# Ranking antibody variants against a DUF397 domain-containing protein

The target is a DUF397 domain-containing protein: MTAPEFLTFVRHVDGLRYHFERCGERNGRPAYRRSDGNVWCVWSSAEGWHCEGSDGVVNSRPVGSHGGGLAPPATVWRSFKNGRSYLYDVRFPAPEA

The starting antibody Fv, with heavy and light chains each numbered sequentially: VH: QVQLQESGPGLVKPSETLSLTCTVSGFTDDYSIYHWVRQAPGKGLEWLGVIYGNGKTYYNTPFTSRLTISVDTSKNQFSLKLSSVTAADTAVYYCARGLGFSMRHWGQGTLVTVSS VL: EIVLTQSPDFQSVTPKEKVTITCRASQSVNNLLHWYQQKPDQSPKLLIKHATKLLSGIPSRFSGSGSGTDFTLTINSLEAEDAATYYCQQSYNYPWTFGQGTKLEIK

Co-folded model of the target and the binder:
Amino acid sequence: MTAPEFLTFVRHVDGLRYHFERCGERNGRPAYRRSDGNVWCVWSSAEGWHCEGSDGVVNSRPVGSHGGGLAPPATVWRSFKNGRSYLYDVRFPAPEA
Amino acid sequence: QVQLQESGPGLVKPSETLSLTCTVSGFTDDYSIYHWVRQAPGKGLEWLGVIYGNGKTYYNTPFTSRLTISVDTSKNQFSLKLSSVTAADTAVYYCARGLGFSMRHWGQGTLVTVSS
Amino acid sequence: EIVLTQSPDFQSVTPKEKVTITCRASQSVNNLLHWYQQKPDQSPKLLIKHATKLLSGIPSRFSGSGSGTDFTLTINSLEAEDAATYYCQQSYNYPWTFGQGTKLEIK
């Protein structure tokens, strides 16, 4: 199974959506950049799959144990912002035709 | 097939507001990202701005005070309003759609002339 | 703002020849550089995204290369229908920007 071209994070509480597109690689795995900012969804040996801002600070991770997959897990992720946590579903939208 | 169609007046008087609508038909999804691009006669392409499904917008720097882009997802439409127009705003206006960092689907363009 | 500079501005070309168009960015755009074709009185058409990925339905004579600041669009064995203006576009930072365009004409 090839890594997806796009990711969508859908926030549970209100359906807010963030879109990522595959933009190169990091540590031998695809790297995804959020289209509306400088937020990355990437893999590292220290953190596994996660999202981070331009400062490298991790702000989202998949819930549960997701070690060495070649793509971000299409599962529930938890994000932390300003002392609060939010849940998202991560989905793989179809490629552009 | 995804199709985009610009609509609106082709003639606008100076100092008034240019208003255009883009209707999206064919295959659509919730992940679409919508752009406006213009092209003055004989000139190159100029990116005006973008709107995301959640309503977030980014505008090109010269237009931040005059440009409003909005979306009505229930009608598969998005709109452009450009206030206080001058002759320099005469151009073909294109709407465009994509899922990420490029613009895959384009309307056919509509010429808007700013003249008294 | 990231400025994209294309070269040449204009080129008169012979069918079946190889054509190369360059785009140079004022700072790195990684691979977020895309190529569009615009024929007279038509809307732009996306040819290549992410510097090198050819869109479905685009002839294989088109290819893209480069990363960072220096990018190239190549047409191997030009056809008459390729007479058009070609634009590069970056989406690395807002505002998104286009190159000034390269016009190709047939000799």
């Amino acid at each position: 199974m090839t890594a997806p071209e796009f990711l969508t994070f859908v926030r549970h509480v209100d359906g807010l959506r963030y879109h990522f597109e595959r933009c190169g690689e990091r540590n031998g795995r695809p790297a995804y950049r959020r289209s509306d900012g400088n937020v990355w969804c990437v893999w590292s040996s220290a953190e596994g799959w996660h999202c981070e801002g331009s400062d490298g600070v991790v702000n989202s991770r998949p819930v549960g144990s997701h070690g060495g997959g070649l793509a971000p897990p299409a599962t529930v992720w938890r994000s932390f912002k300003n002392g609060r946590s939010y849940l998202y579903d991560v989905r793989f939208p179809a490629p552009e035709a | 097939q995804v199709q985009l169609q610009e609509s609106g007046p082709g003639l606008v008087k100076p100092s008034e507001t240019l208003s255009l609508t883009c209707t999206v038909s064919g295959f659509t999804d919730d992940y679409s990202i919508y752009h406006w691009v213009r092209q003055a006669p004989g000139k190159g392409l100029e990116w005006l701005g973008v709107i995301y499904g959640n309503g977030k917008t980014y505008y090109n720097t010269p237009f931040t005070s005059r440009l409003t882009i909005s979306v009505d997802t229930s009608k598969n439409q998005f709109s452009l309003k450009l206030s206080s127009v001058t002759a320099a705003d005469t151009a073909v206006y294109y709407c465009a759609r994509g899922l990420g960092f490029s613009m895959r689907h384009w309307g056919q363009g509509t010429l808007v002339t700013v003249s008294s | 703002e990231i400025v994209l500079t294309q070269s040449p501005d204009f080129q008169s070309v012979t069918p079946k020849e190889k054509v190369t168009i360059t785009c140079r960015a004022s700072q790195s755009v990684n691979n977020l550089l895309h190529w569009y074709q615009q024929k007279p009185d038509q809307s732009p058409k996306l040819l290549i995204k992410h510097a090198t990925k050819l869109l479905s339905g685009i002839p294989s004579r088109f290819s893209g290369s480069g990363s960072g600041t220096d990018f190239t669009l190549t047409i191997n064995s030009l056809e008459a229908e390729d007479a058009a203006t070609y634009y590069c576009q970056q989406s690395y930072n807002y505002p998104w920007t286009f190159g000034q365009g390269t016009k190709l004409e047939i000799k």

All structures and outcomes here are computed predictions, and none has been checked in the lab.

## 1. What do heavy p.Tyr52Lys and p.Phe101Arg do?

Prediction: The variant binds far worse than the start. Originally, heavy Tyr52 rests against target Ser35 and Asp36, while heavy Phe101 covers target Glu21, Cys23, Arg33 and Ser35. Flexible, charged side chains may be poor substitutes for these rings, though the variant yields no reliable structure to inspect.

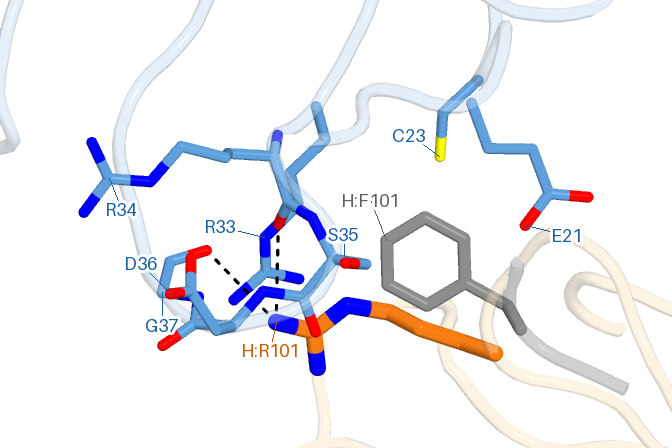
Heavy p.Phe101Arg near target Glu21, Cys23 and Arg33, with the old side chain gray, the new one orange and target residues blue. Each close-up shows one of several predicted models, with close polar atoms joined by dashes; the discussion ignores those that don't recur across predictions.

## 2. What about heavy p.Phe101Arg with light p.Lys49Tyr and p.His50Thr?

Prediction: Binding is far worse, with no dependable placement on the target. Besides the heavy Phe101 ring, the mutations remove light Lys49, which pairs with target Glu5, and light His50, which hydrogen-bonds to target Glu21. Any of these losses could matter.

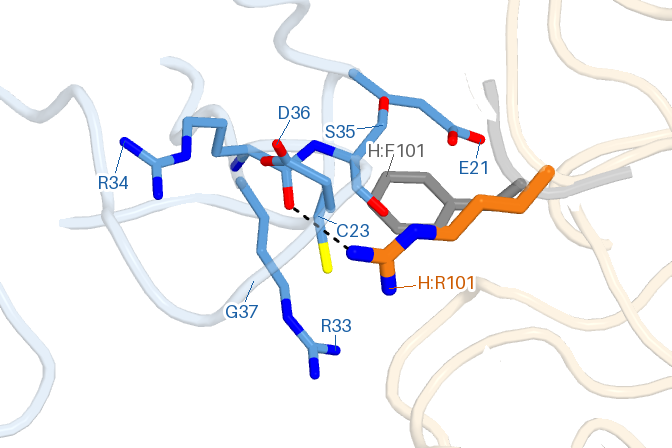
Heavy p.Phe101Arg beside target Glu21, Cys23 and Arg33 through Gly37.

## 3. How does heavy p.Tyr58Asn fare?

Prediction: It binds better and becomes the best design so far. The tyrosine leans on target Asp36 and hydrogen-bonds to its backbone, whereas asparagine makes no lasting contact. Elsewhere, heavy Leu99 gains a backbone hydrogen bond to target His19, but other interactions disappear. The contacts do not clearly explain the improvement.

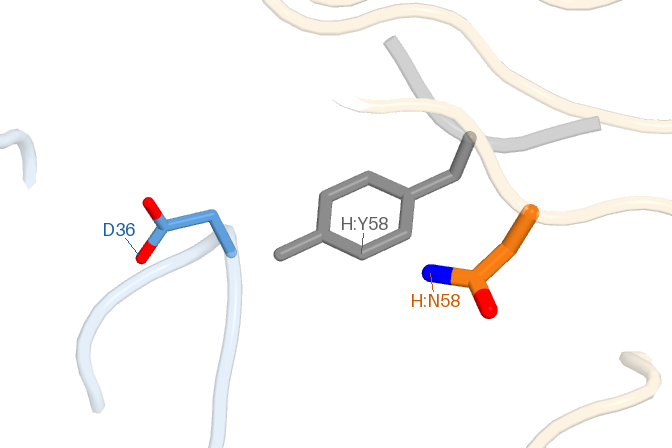
Heavy p.Tyr58Asn beside target Asp36.

## 4. Does heavy p.Leu99Ile make a difference?

Prediction: This variant binds far worse than the best design so far. Either side chain in this CDR-H3 position touches target Phe6 and Glu96, but the backbone hydrogen bond to target His19 is lost. That seems little for so large a drop. Isoleucine branches next to the backbone, which might strain the loop.

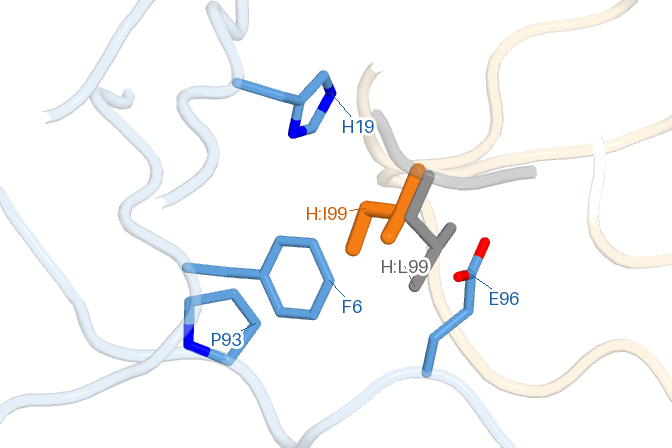
Heavy p.Leu99Ile among target Phe6, His19, Pro93 and Glu96.

## 5. What follows from heavy p.Lys56Tyr and p.Gly100Lys with light p.His50Asp?

Prediction: Far worse binding follows, and no trustworthy complex emerges. Beforehand, heavy Lys56 hydrogen-bonds to the backbone of target Asp36, heavy Gly100 grazes target Phe6 and Glu21, and light His50 hydrogen-bonds to that glutamate. Lysine may not fit in glycine's place, and aspartate could repel target Glu21.

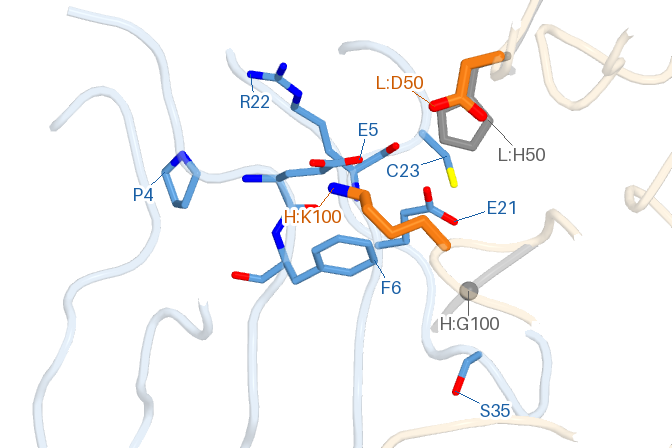
Heavy p.Gly100Lys and light p.His50Asp, overlaid on the earlier design's pose, near target Phe6, Glu21 and Arg22.

## 6. How do heavy p.Tyr52Phe and p.Leu99Arg compare?

Prediction: The pair binds better, and both mutations carry forward. Heavy Phe52 stays against target Ser35 and Asp36 without tyrosine's hydrogen bond. Heavy Arg99 keeps contact with target Phe6, hydrogen-bonds to the backbone of target Ala94 and forms a salt bridge with target Glu96, as heavy Arg97 now does too. Positive charge plausibly suits this acidic spot, although neither mutation is tried alone.

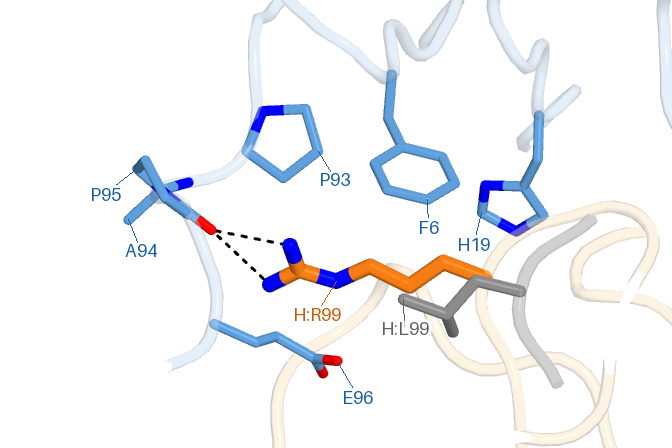
Heavy p.Leu99Arg near target Phe6, Ala94 and Glu96.

## 7. What does heavy p.Tyr31Phe change?

Prediction: Binding stays about the same, so tyrosine remains. This CDR-H1 ring still meets target Thr8 and Pro93, trading target His19 for Arg91 and Phe92. The hydroxyl appears dispensable.

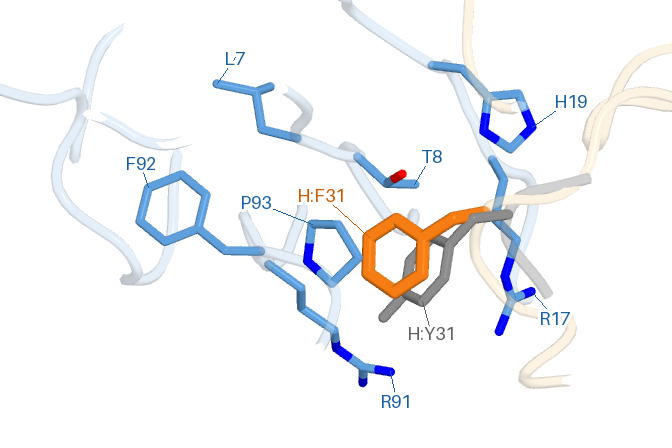
Heavy p.Tyr31Phe among target Thr8, His19 and Arg91 through Pro93.

## 8. What happens with heavy p.Asn54Thr and p.Asn58Phe plus light p.Tyr92Asn?

Prediction: Together they bind better, giving a new best design so far. Heavy Thr54 still touches target Leu16 but gives up a hydrogen bond to target Asp36, against which heavy Phe58 now lays a ring. Light Asn92 retains the backbone hydrogen bond to target Arg33 and adds hydrogen bonding through its side chain. Extra packing and polar contact may both help, but their shares cannot be separated.

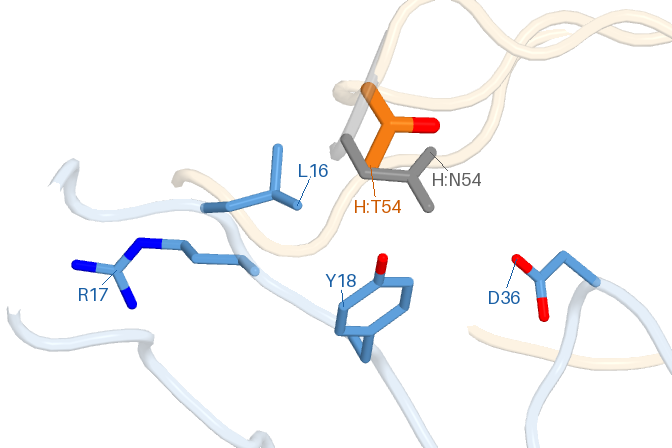
Heavy p.Asn54Thr near target Leu16 and Asp36.

## 9. Where do heavy p.Tyr31Gln and p.Arg99Tyr rank?

Prediction: They bind about as well as the best design so far and are not kept. Heavy Gln31 touches only target His19. Heavy Tyr99 still lies against target Phe6 and Glu96, but the salt bridges from heavy positions 97 and 99 vanish. New hydrogen bonds from heavy Asp30 and Ser32 may compensate.

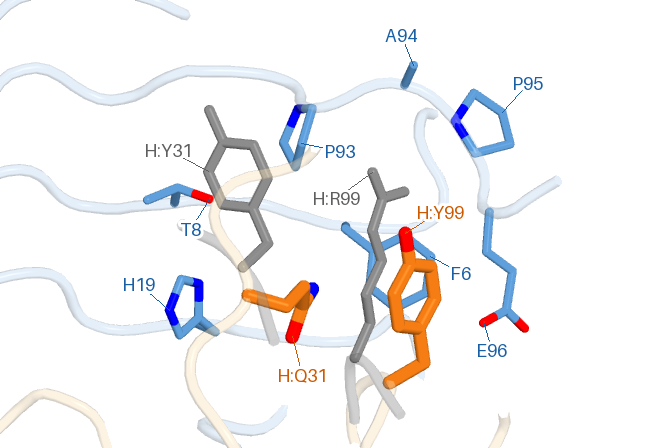
Heavy p.Arg99Tyr and p.Tyr31Gln near target Phe6, Thr8, His19 and Glu96.

## 10. What about heavy p.Gly100Asn and p.Phe101Val with light p.Asn92Pro?

Prediction: The combination binds far worse, leaving its position on the target uncertain. Valine probably cannot cover the patch around target Cys23 as phenylalanine does, and asparagine adds bulk beside it. Proline also lacks the amide side chain with which light Asn92 engages target Arg33.

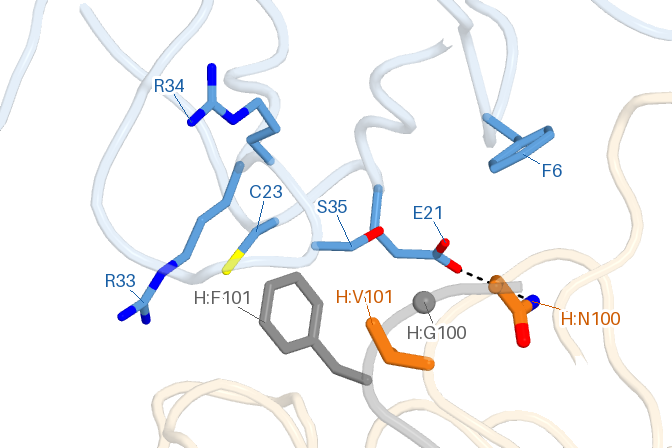
Heavy p.Phe101Val and p.Gly100Asn near target Phe6, Glu21, Cys23 and Arg33.

## 11. How do heavy p.Gly100Asp and p.Phe101Leu fare?

Prediction: Binding is again far worse, without a credible complex. Aspartate would bring negative charge close to target Glu21. Leucine remains hydrophobic but lacks the flat ring that spans target Cys23 and Arg33. Either change could be responsible.

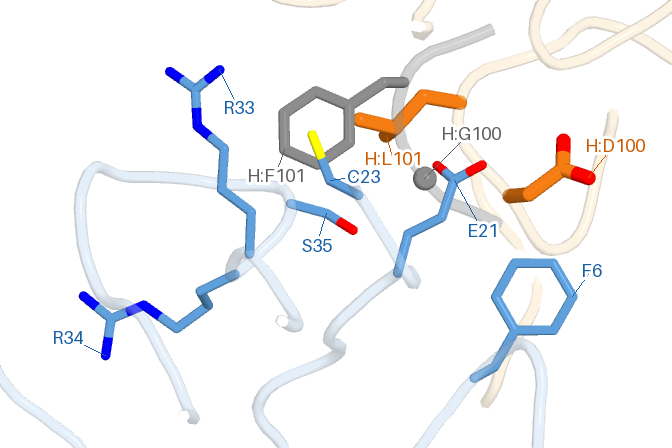
Heavy p.Phe101Leu and p.Gly100Asp near target Glu21, Cys23, Arg33 and Ser35.

## 12. Does heavy p.His105Asn matter?

Prediction: Binding is essentially unchanged, and histidine stays. Both residues merely brush target Glu96, suggesting a peripheral position. Heavy Arg104 gains a salt bridge to that glutamate, while heavy Lys56 loses its bridge to target Asp36.

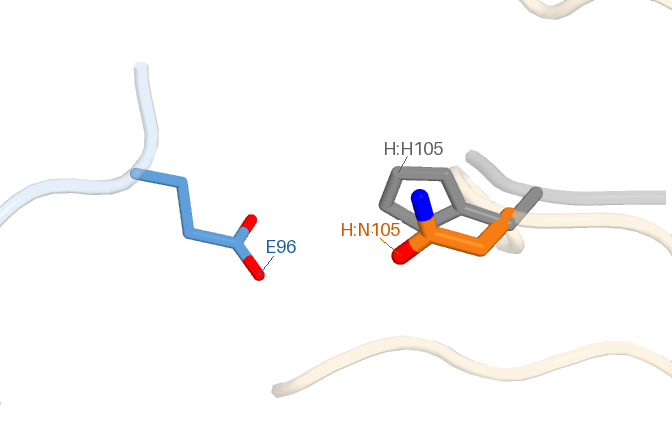
Heavy p.His105Asn beside target Glu96.

## 13. What do heavy p.Lys56His and light p.Leu32Gln do?

Prediction: This variant binds worse. Heavy Lys56 holds target Asp36 through a salt bridge and a hydrogen bond, while the shorter, mostly neutral histidine hardly reaches it. Light Gln32 gains a hydrogen bond to target Arg33, but the light Asn92 side chain loses its own, and light His50 stops hydrogen-bonding to target Glu21. The losses seem to outweigh the gains.

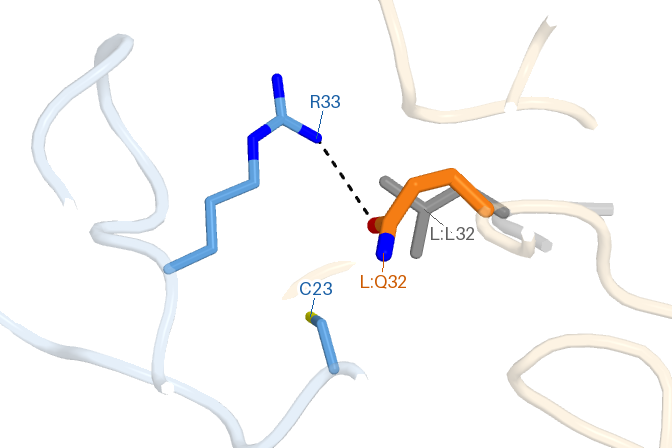
Light p.Leu32Gln beside target Cys23 and Arg33.

## 14. How about heavy p.Ile33Thr and p.Arg97Ser?

Prediction: The result is worse binding. Heavy Ile33 skims target Ser35 and heavy Arg97 pairs with target Glu96, whereas neither smaller replacement keeps a stable contact. Heavy Arg99 also loses its salt bridge. Lost charge pairing may contribute, but variant 9 tolerates that, so changed support for the loops could matter too.

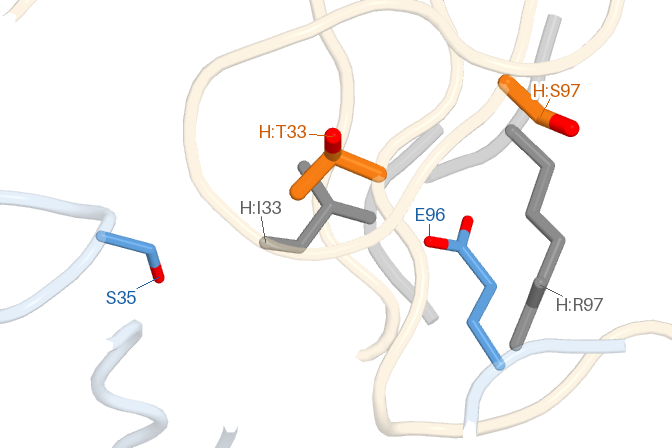
Heavy p.Ile33Thr and p.Arg97Ser with target Ser35 and Glu96.

## 15. What comes of heavy p.Tyr31Glu and light p.Lys53Arg?

Prediction: The variant binds about equally well and is not adopted. Heavy Glu31 preserves tyrosine's packing, hydrogen-bonds to target Thr8 and His19, and pairs with target Arg17. Light Arg53 maintains the salt bridge to target Glu5. Heavy Arg99 loses its bridge to target Glu96, perhaps offsetting the gains.

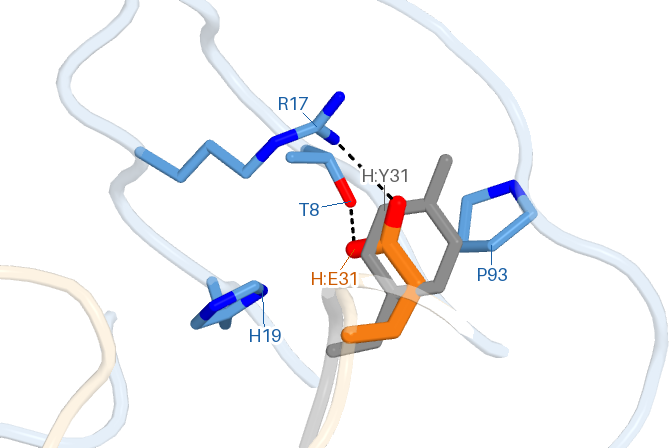
Heavy p.Tyr31Glu among target Thr8, Arg17, His19 and Pro93.

## 16. What does heavy p.Gly100Arg do?

Prediction: On its own, it makes binding far worse, and no convincing bound structure results. Glycine sits just within reach of target Phe6, Glu21 and Ser35. Every variant replacing it fares badly, whatever the charge, which suggests that the loop needs glycine's small size or backbone flexibility.

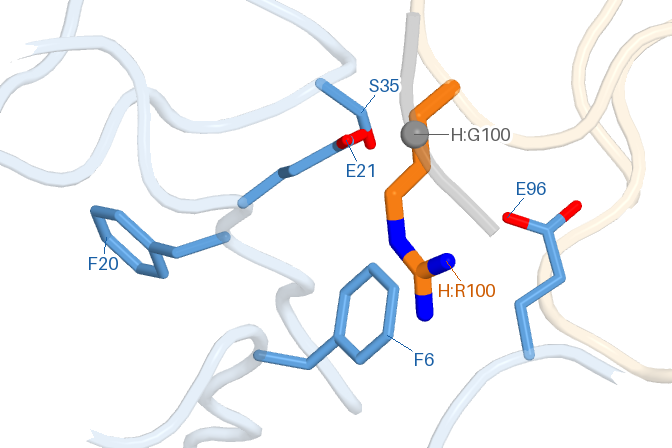
Heavy p.Gly100Arg near target Phe6, Glu21 and Ser35.

## The best design overall

Variant 8 ranks highest and is predicted to bind far better than the start. It carries heavy p.Tyr52Phe, p.Asn54Thr, p.Tyr58Phe (by way of asparagine) and p.Leu99Arg, plus light p.Tyr92Asn.

Its sequence: VH: QVQLQESGPGLVKPSETLSLTCTVSGFTDDYSIYHWVRQAPGKGLEWLGVIFGTGKTFYNTPFTSRLTISVDTSKNQFSLKLSSVTAADTAVYYCARGRGFSMRHWGQGTLVTVSS VL: EIVLTQSPDFQSVTPKEKVTITCRASQSVNNLLHWYQQKPDQSPKLLIKHATKLLSGIPSRFSGSGSGTDFTLTINSLEAEDAATYYCQQSNNYPWTFGQGTKLEIK

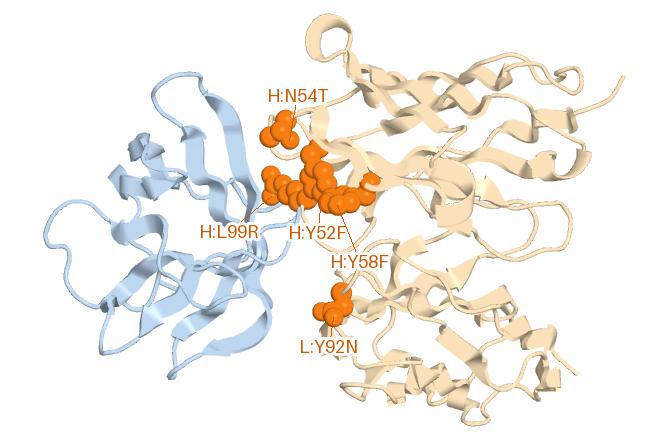
The final complex, with the target pale blue, the binder pale orange and side chains that differ from the start as orange spheres.

## What this target wants from a binder

The predictions favor a CDR-H3 with glycine at heavy 100 and phenylalanine at heavy 101, the ring covering target Glu21, Cys23 and Arg33 through Ser35. The case for glycine is more direct, since phenylalanine is only replaced alongside other mutations. Heavy 99 needs to reach target Phe6 and Glu96, and the favored design has arginine there and at heavy 97.

Around that core, the models favor rings at heavy 52 and 58 and lysine at heavy 56, all facing target Asp36, with heavy Thr54 against target Leu16. Light Lys49, His50 and Lys53 complement the acidic patch of target Glu5 and Glu21, while light Leu32 and Asn92 meet target Arg33. Heavy 31 accepts aromatic, polar or acidic side chains, and heavy 105 tolerates asparagine.

The predictions argue against adding a side chain at heavy 100, removing the ring at heavy 101 or placing isoleucine at heavy 99. Less firmly, they discourage giving up the positive charges at heavy 56 and 97.